Designing a minibinder against an anti-sigma factor antagonist

The target is an anti-sigma factor antagonist from Pseudonocardiaceae.

Target sequence: MKVRTDDRPDAVVLGVDGEIDGLTAPRLRAAIDAAYEQLDGRPLVVDLTDVTFLGSPGLQVLLDSAREAVHHRGFETLRIVVDHTRPVVRPIELTGLDAVLTLFHSVTDALDG

Starting binder sequence: MLELRILVEKEGDRYRLNMAYNDPERLFEEGSFGILYQGADIKSEEELFRIIKENTKKFFEEARKQ

Here is the predicted structure of the unmutated complex.
């Protein structure tokens, strides 16, 4: 799993590549936490377009991070990009987390809010 | 209530299976959701049924803990 940070004028975008499982989920959490330190009033976008596997630990990181942004940091919750044609969307839908996460189909859509 | 959700997709001569559980009334509580199976290239109905049965047993074990 790789995480790439794109520090844009209008957002901080975390591009995630590979598999998010119990071994890699802590690195995703750390990247999200670090990104929150540099937002400077901008939204945080987590781009899962290139994620090939999304297990329960990864879903838990996304949920926990989204809730912490609202409850403890006073920020807008993170915006999550998932390509609906990719298999990784199914775990999000079947667990019902699509009802509580802020999902977009592309980074462009996530930036237009 | 805890729900078991199963999605089977036919992809040519193969199957994709996703199995998960959730309790929509408790989405933010520990144990309120989980992924039981996520896979593709399942080559027969017999293998598909075997995998579904195995992971349904895991769901029942989880449901008993709650």
């Amino acid at each position: 799993m790789k995480v790439r940070t794109d520090d844009r004028p209008d957002a901080v975008v975390l591009g995630v590549d590979g598999e998010i499982d119990g071994l890699t989920a802590p690195r995703l959490r750390a990247a999200i936490d670090a990104a929150y330190e540099q937002l400077d009033g901008r939204p945080l976008v987590v781009d899962l377009t290139d994620v090939t596997f999304l297990g329960s630990p990864g879903l838990q990181v996304l949920l926990d991070s989204a809730r912490e942004a609202v409850h403890h940091r006073g920020f807008e919750t993170l915006r999550i990009v998932v390509d609906h044609t990719r298999p990784v969307v199914r775990p999000i839908e079947l667990t019902g987390l699509d009802a509580v996460l802020t999902l977009f189909h592309s980074v462009t859509d996530a930036l237009d809010g | 209530m805890l729900e078991l959700r199963i999605l089977v997709e036919k992809e040519g001569d193969r199957y994709r299976l996703n199995m998960a559980y959730n309790d929509p009334e408790r989405l933010f509580e520990e144990g309120s959701f989980g992924i039981l199976y996520q896979g593709a290239d399942i080559k027969s109905e017999e293998e598909l049924f075997r995998i579904i049965k195995e992971n349904t047993k895991k769901f029942f074990e989880e449901a008993r803990k709650q």

All structures and outcomes here are computed rather than measured, with each change judged by how a model rates the predicted interface.

1. What does Arg5→Trp do in the binder's first strand? It is predicted to weaken binding greatly, so the starting design remains the parent, the design on which the next mutant is built. Arg5 lies against target Leu94 and hydrogen-bonds to its backbone. The mutant cannot be placed reliably on the target, so its contacts are unknown, but a rigid indole may be unable to reach that backbone as flexible arginine does.

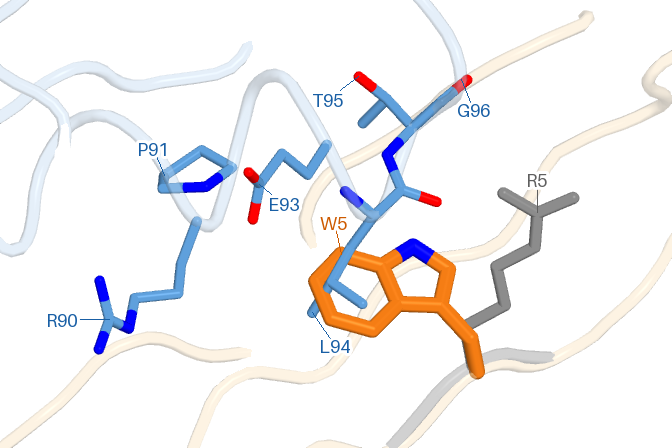
Arg5→Trp is overlaid on the parent's pose near target Glu93, Leu94 and Thr95, with the old side chain gray, the new one orange and target residues blue. Each close-up shows one of several predicted models, with close polar atoms joined by dashes; the text counts only contacts that most of the models share.

2. How does Gln38→Lys fare in the third strand? This mutant ranks far lower and is dropped. Gln38 rests against target Phe53 and hydrogen-bonds to the backbone of Leu54. No dependable pose emerges with lysine, though one possibility is that the site prefers a neutral amide, which can both donate and accept hydrogen bonds.

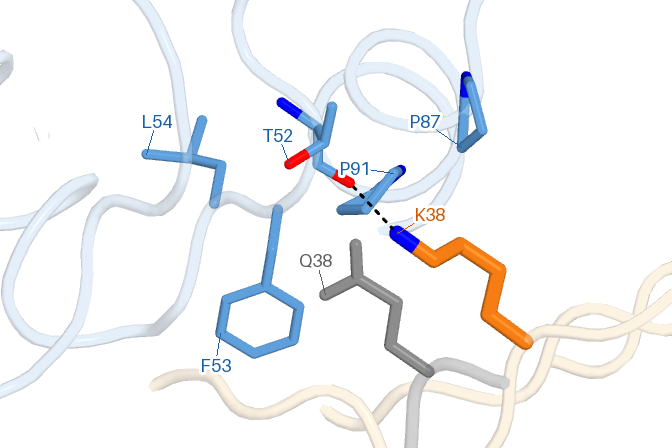
Gln38→Lys is shown beside target Thr52, Phe53 and Leu54.

3. What about Gln38→Glu at the same position? Predicted binding weakens, and glutamine stays. Glutamate loses the hydrogen bond to target Leu54 and only grazes Phe53, Leu54, Pro87 and Pro91. It has nearly the shape of glutamine, but is charged and has no side-chain donor. Together with the lysine result, this suggests that neither charge suits the site.

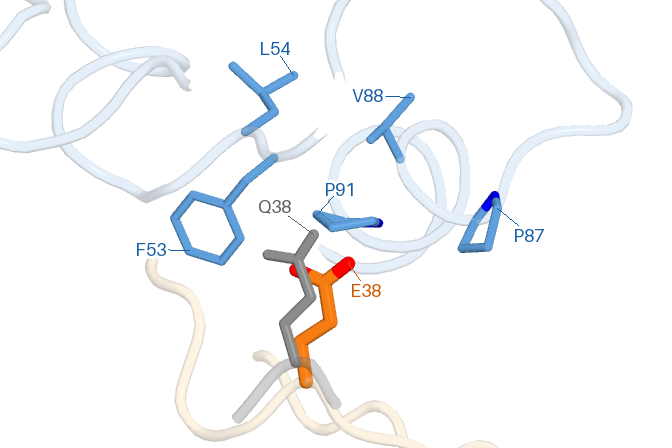
Gln38→Glu is shown among target Phe53, Leu54, Pro87 and Pro91.

4. What comes of Leu27→Ile/Phe28→Trp in the loop between the second and third strands? The pair is predicted to strengthen binding, and this mutant becomes the parent. Where Leu27 only brushed the target, Ile27 settles against its Leu97 and Val100. Trp28 keeps phenylalanine's contacts with target Leu63, Arg67 and Val100, including the hydrogen bond from its own backbone to Arg67. Elsewhere, binder Asn18 loses touch with target Leu94. A closer fit to the nonpolar patch may explain the gain, though neither change can be credited alone.

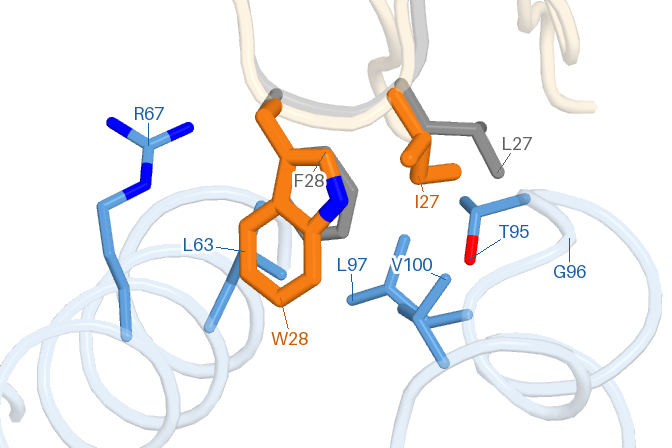
Leu27→Ile/Phe28→Trp is shown with target Leu63, Arg67, Leu97 and Val100.

5. Where does Phe33→Trp/Gln38→Val rank? It falls below the parent, and neither third-strand change is kept. Trp33 retains the contacts with target Leu59, Gln60, Leu63, Thr95 and Leu97 and adds Ser56. Val38 still meets target Phe53 but gives up Pro91 and the hydrogen bond to Leu54. Target Thr95 also gains contact with binder Ala20 and loses it with Ile35. The missing amide would fit the earlier results at position 38, but the larger ring may contribute too.

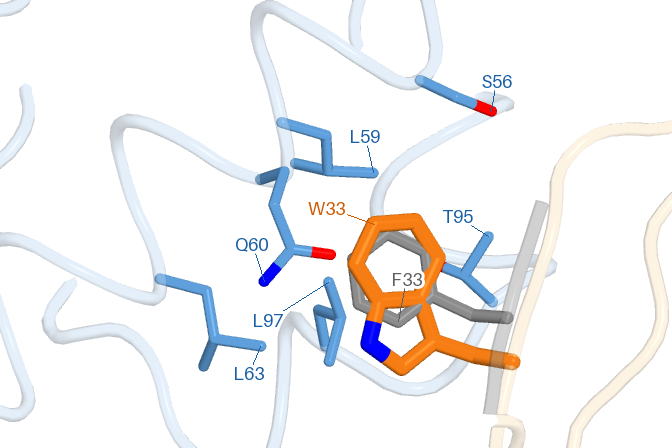
Phe33→Trp is shown with target Ser56, Leu59, Gln60, Leu63, Thr95 and Leu97.

6. What is the effect of Asn22→Tyr in the second strand? Predicted binding is essentially unchanged, and the parent is retained. Asparagine touches target Thr95 and hydrogen-bonds to its backbone, whereas tyrosine lies across Thr95 and Gly96 without that bond. Binder Ile27 also reaches Gly96, while binder Arg5 loses its hydrogen bond to target Leu94. The added packing may roughly offset the lost polar contacts.

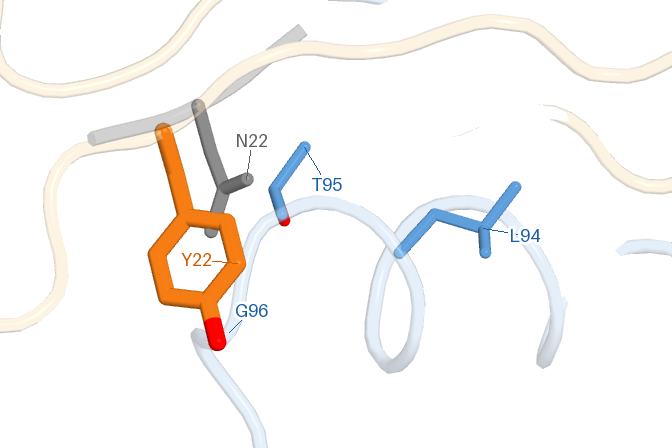
Asn22→Tyr is shown next to target Leu94, Thr95 and Gly96.

7. How does the design respond to Leu7→Pro/Arg16→Glu in the first and second strands? It ranks much lower, so both changes are discarded. Pro7 keeps leucine's contact with target Leu94 but not with Arg90, and Glu16 makes no lasting contact where arginine met target Pro87. Binder Ile35 and Gln38 also part from target Gly55 and Pro91, respectively. Proline lacks a backbone NH and may distort the sheet, although its effect cannot be separated from the charge reversal.

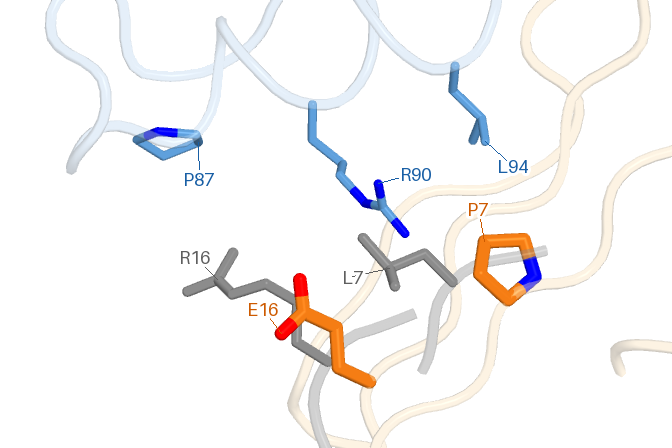
Leu7→Pro/Arg16→Glu is shown near target Pro87, Arg90 and Leu94.

8. What happens with Ile35→Val in the third strand? The mutant ranks higher and takes over as parent. Valine keeps the contact with target Gly55 and the hydrogen bond from its own backbone to Ser56, but no longer reaches Leu59, Pro91 or Thr95. Lost contacts do not readily explain a gain. Perhaps the smaller side chain, still branched and nonpolar, lets the strand sit more comfortably.

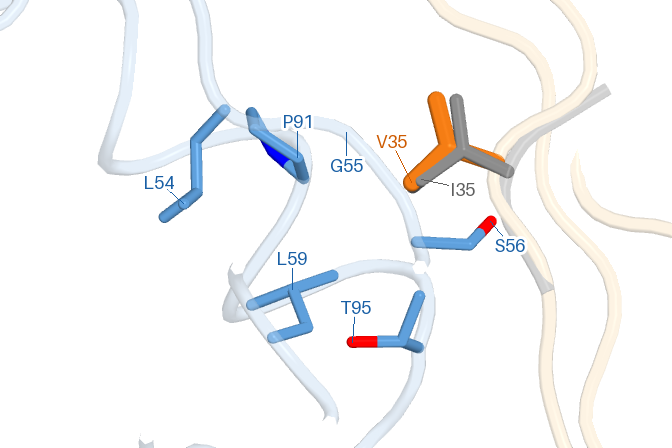
Ile35→Val is shown among target Gly55, Ser56, Leu59, Pro91 and Thr95.

9. How does Glu9→Tyr play out in the first strand? It is predicted to weaken binding and is not carried forward. Glu9 forms a salt bridge with target Arg90. Tyrosine lies against that arginine and hydrogen-bonds to it, but these neutral contacts apparently do not replace the attraction between opposite charges.

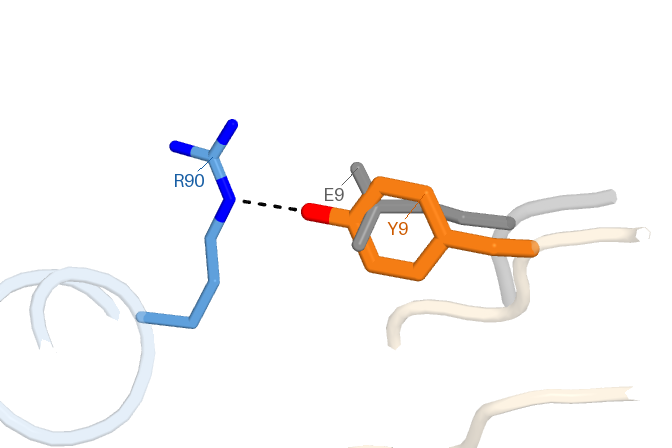
Glu9→Tyr is shown with target Arg90.

10. What follows from Ala20→Leu in the second strand? Predicted binding weakens sharply, and alanine stays. Ala20 sits against target Leu94, and leucine extends that contact to Pro91 and Thr95. Although the extra contact is largely nonpolar, there may be room here for little more than a methyl group, so that a larger side chain strains the surrounding fit.

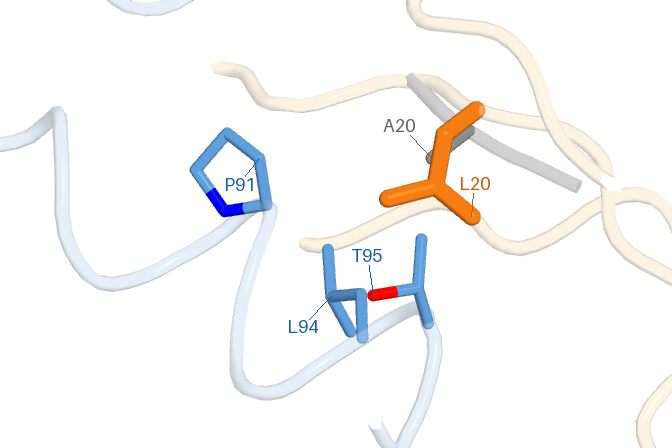
Ala20→Leu is shown beside target Pro91, Leu94 and Thr95.

11. How does Glu9→Thr compare with the parent? It ranks lower and is set aside. The short, neutral threonine loses the salt bridge to target Arg90 and finds no stable contact in its place. Since tyrosine also fell short while still touching Arg90, the negative charge is probably what matters here.

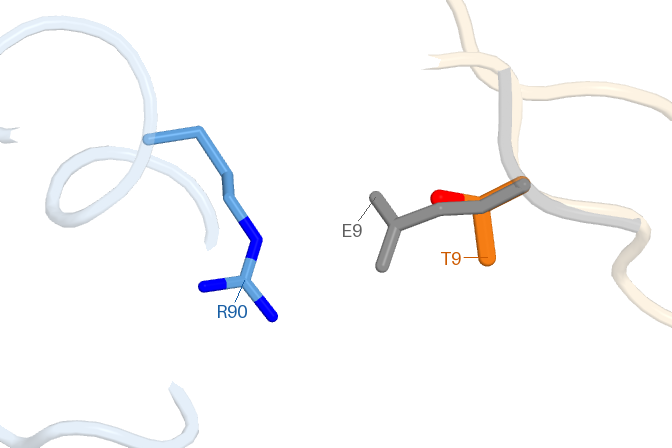
Glu9→Thr is shown near target Arg90.

12. What does Phe33→Ser do in the third strand? The mutant ranks far below the parent, which keeps Phe33. The ring spans target Leu59, Gln60, Leu63, Thr95 and Leu97, while serine reaches only Thr95, probably leaving a nonpolar patch uncovered. Other contacts shift as well. Binder Asn22 moves its hydrogen bond from the backbone of target Thr95 to that of Leu94, and binder Val35 leaves target Gly55. New contacts from binder Arg5 and Trp28 to target Glu93 and His71, respectively, evidently do not compensate.

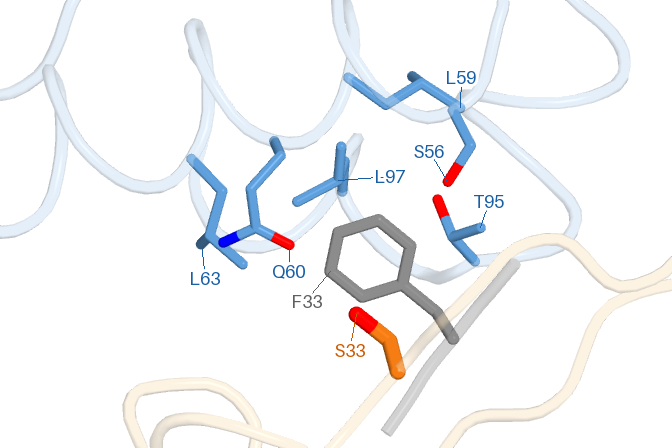
Phe33→Ser is shown with target Leu59, Gln60, Leu63, Thr95 and Leu97.

13. What is the result of Val35→Thr? Binding is predicted to weaken, so valine is retained. Threonine preserves the contact with target Gly55 and the bond from its own backbone to Ser56, and adds further hydrogen bonding to that serine. The contacts alone do not explain the decline. Because the two side chains are similar in shape, the cost of stripping water from a hydroxyl may outweigh the new bonds.

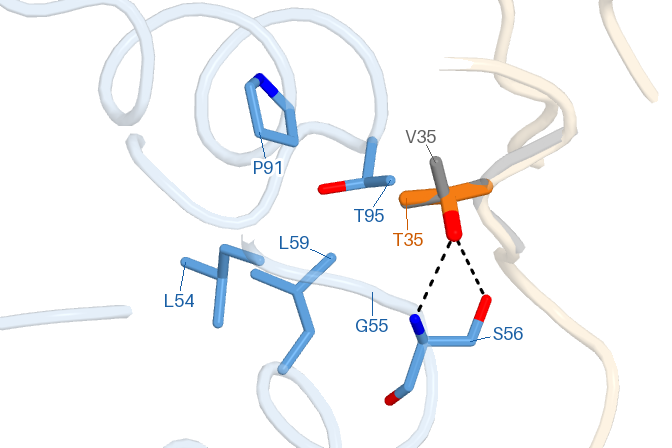
Val35→Thr is shown near target Gly55, Ser56 and Leu59.

14. How does Ile27→Lys/Gly34→Tyr, in the loop and third strand, turn out? It ranks lower, leaving the parent in place. Lys27 gives up isoleucine's packing against target Gly96, Leu97 and Val100, and its backbone hydrogen-bonds to Arg67 instead. Binder Trp28 stops packing against Arg67 and picks up target Thr95, Gly96 and Leu97. Tyr34 rests on target Ser56, which glycine scarcely reached. A charge beside the nonpolar patch may rearrange the loop, but the tyrosine could share responsibility.

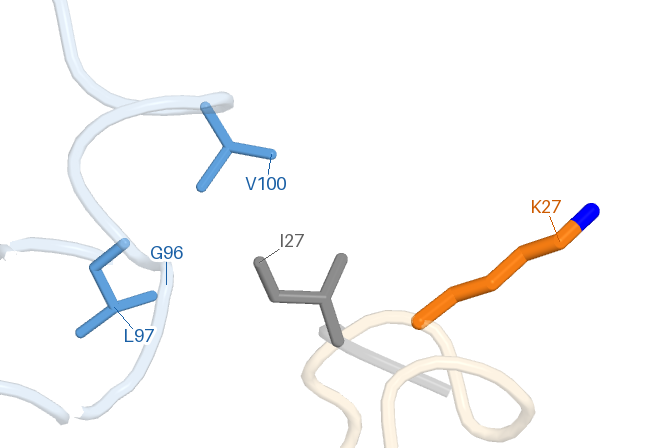
Ile27→Lys is shown beside target Gly96, Leu97 and Val100.

15. What does Glu3→Arg do in the first strand? It is predicted to strengthen binding, and the mutant becomes the parent. Neither residue makes a persistent contact with the target, so the effect appears indirect. Binder Arg5 gains a hydrogen bond to the backbone of target Glu93, and binder Glu9 now packs against its salt-bridge partner, Arg90. Binder Arg16 also comes close to Arg90, a potentially repulsive pairing. The charge reversal may reposition nearby side chains, but the cause is uncertain.

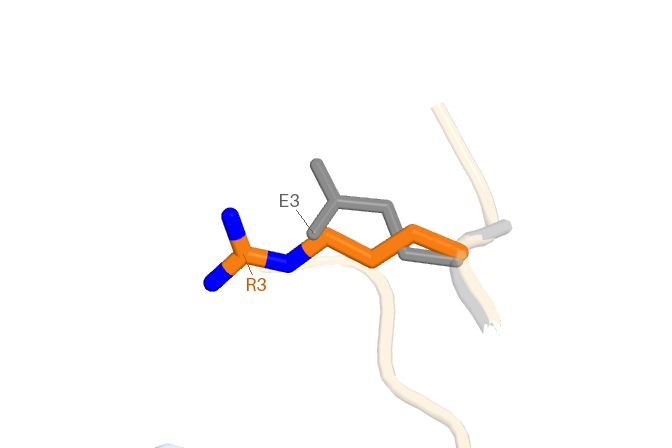
Glu3→Arg is shown with no target residue near enough to be drawn.

16. What happens when Val35→Ile restores the starting residue in this parent? The mutant ranks lower, and valine stays. Isoleucine keeps the backbone hydrogen bond to target Ser56 and again reaches Leu59, Pro91 and Thr95, but loses Gly55. Binder Arg16 and Asn18 gain contacts with target Pro87 and Leu94, respectively, while binder Gln38 loses target Pro91. Valine has now outranked isoleucine in two backgrounds, supporting the idea that extra bulk fits poorly here.

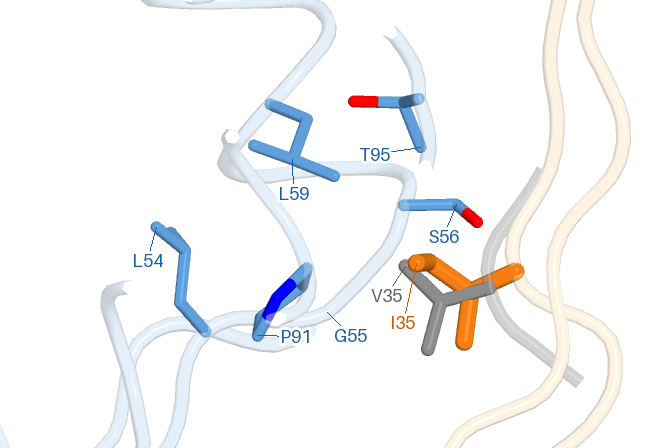
Val35→Ile is shown among target Gly55, Ser56, Leu59, Pro91 and Thr95.

17. How does Arg16→Trp/Asn22→Gln fare in the second strand? Predicted binding is much weaker, and neither change is adopted. Arg16 lay against target Arg90, whereas Trp16 has no consistent partner. Gln22 still touches target Thr95 but loses the bond to its backbone, and binder Trp28 loses target Ala66. Tyrosine at position 22 gave up the same bond without a net penalty, so that loss may not be the whole explanation. Removing Arg16 could matter despite its like-charged neighbor, but neither change is tested alone.

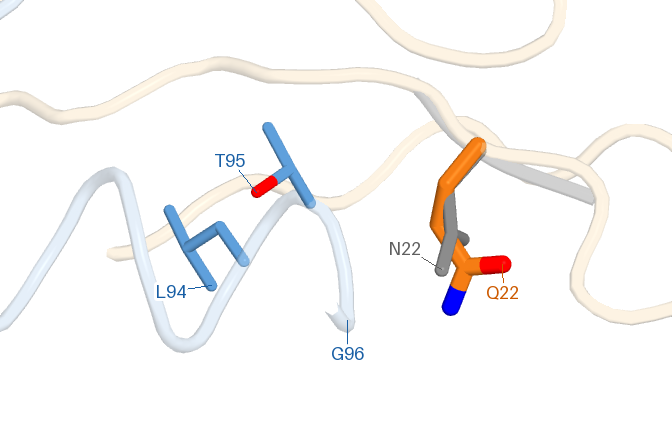
Asn22→Gln is shown next to target Leu94, Thr95 and Gly96.

18. What comes of Asn18→Leu/Tyr21→His in the same strand? The pair ranks far lower and is dropped. Leu18 keeps asparagine's contact with target Arg90 and adds Pro91 and Leu94, while His21 loses tyrosine's faint contact with target Thr95. Binder Arg16 moves away from Arg90, and binder Ile27 loses target Leu97. Leucine may crowd the target helix, or histidine may unsettle the binder's own fold, and this mutant cannot distinguish the two.

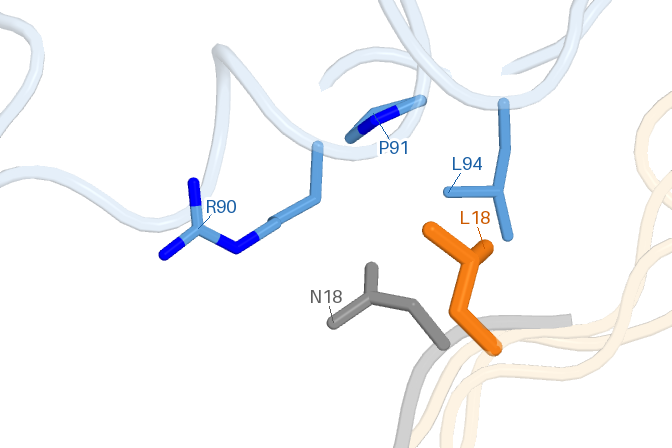
Asn18→Leu is shown beside target Arg90, Pro91 and Leu94.

The best design overall is mutant 15, which carries Glu3→Arg/Leu27→Ile/Phe28→Trp/Ile35→Val and ranks far higher than the starting binder, with a confidently predicted interface.

Final binder sequence: MLRLRILVEKEGDRYRLNMAYNDPERIWEEGSFGVLYQGADIKSEEELFRIIKENTKKFFEEARKQ

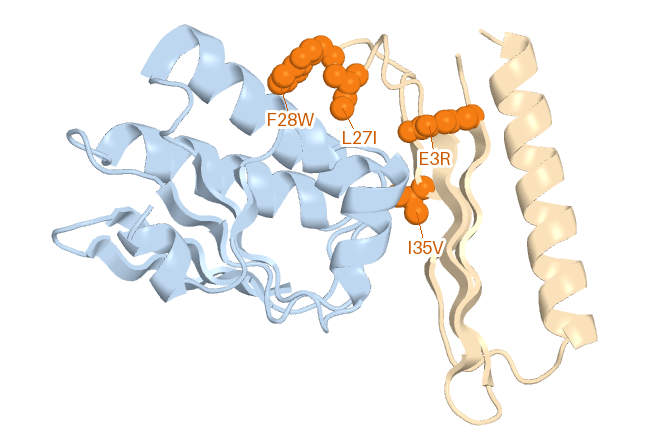
The whole final complex is shown with the target pale blue, the binder pale orange and the side chains that differ from the start as orange spheres.

What does this target want from a binder? The predictions favor nonpolar cover for its Leu59, Leu63, Leu97 and Val100, supplied by an aromatic ring at binder position 33 and the loop pair Ile27 and Trp28. They favor small nonpolar residues where the binder's sheet approaches the target, with Ala20 against target Leu94 and Val35 against target Gly55.

Among polar residues, they favor a negative charge at binder position 9 for target Arg90, a neutral glutamine at 38 for the backbone of target Leu54, and arginine at 5 for the backbone of target Glu93 and Leu94. Binder position 22 accepts asparagine or tyrosine, and position 3, outside the interface, does better with arginine than glutamate.

The predictions disfavor tryptophan at binder position 5, loss of the charge at 9, bulk at 20, a small polar residue at 33, isoleucine or threonine at 35, and either charge at 38. Proline at 7, lysine at 27 and replacements of Arg16 or Asn18 also warrant caution, though they appear only alongside other changes. Several mutants touch more of the target yet rank lower, so fit and matching chemistry appear to matter more than added contact.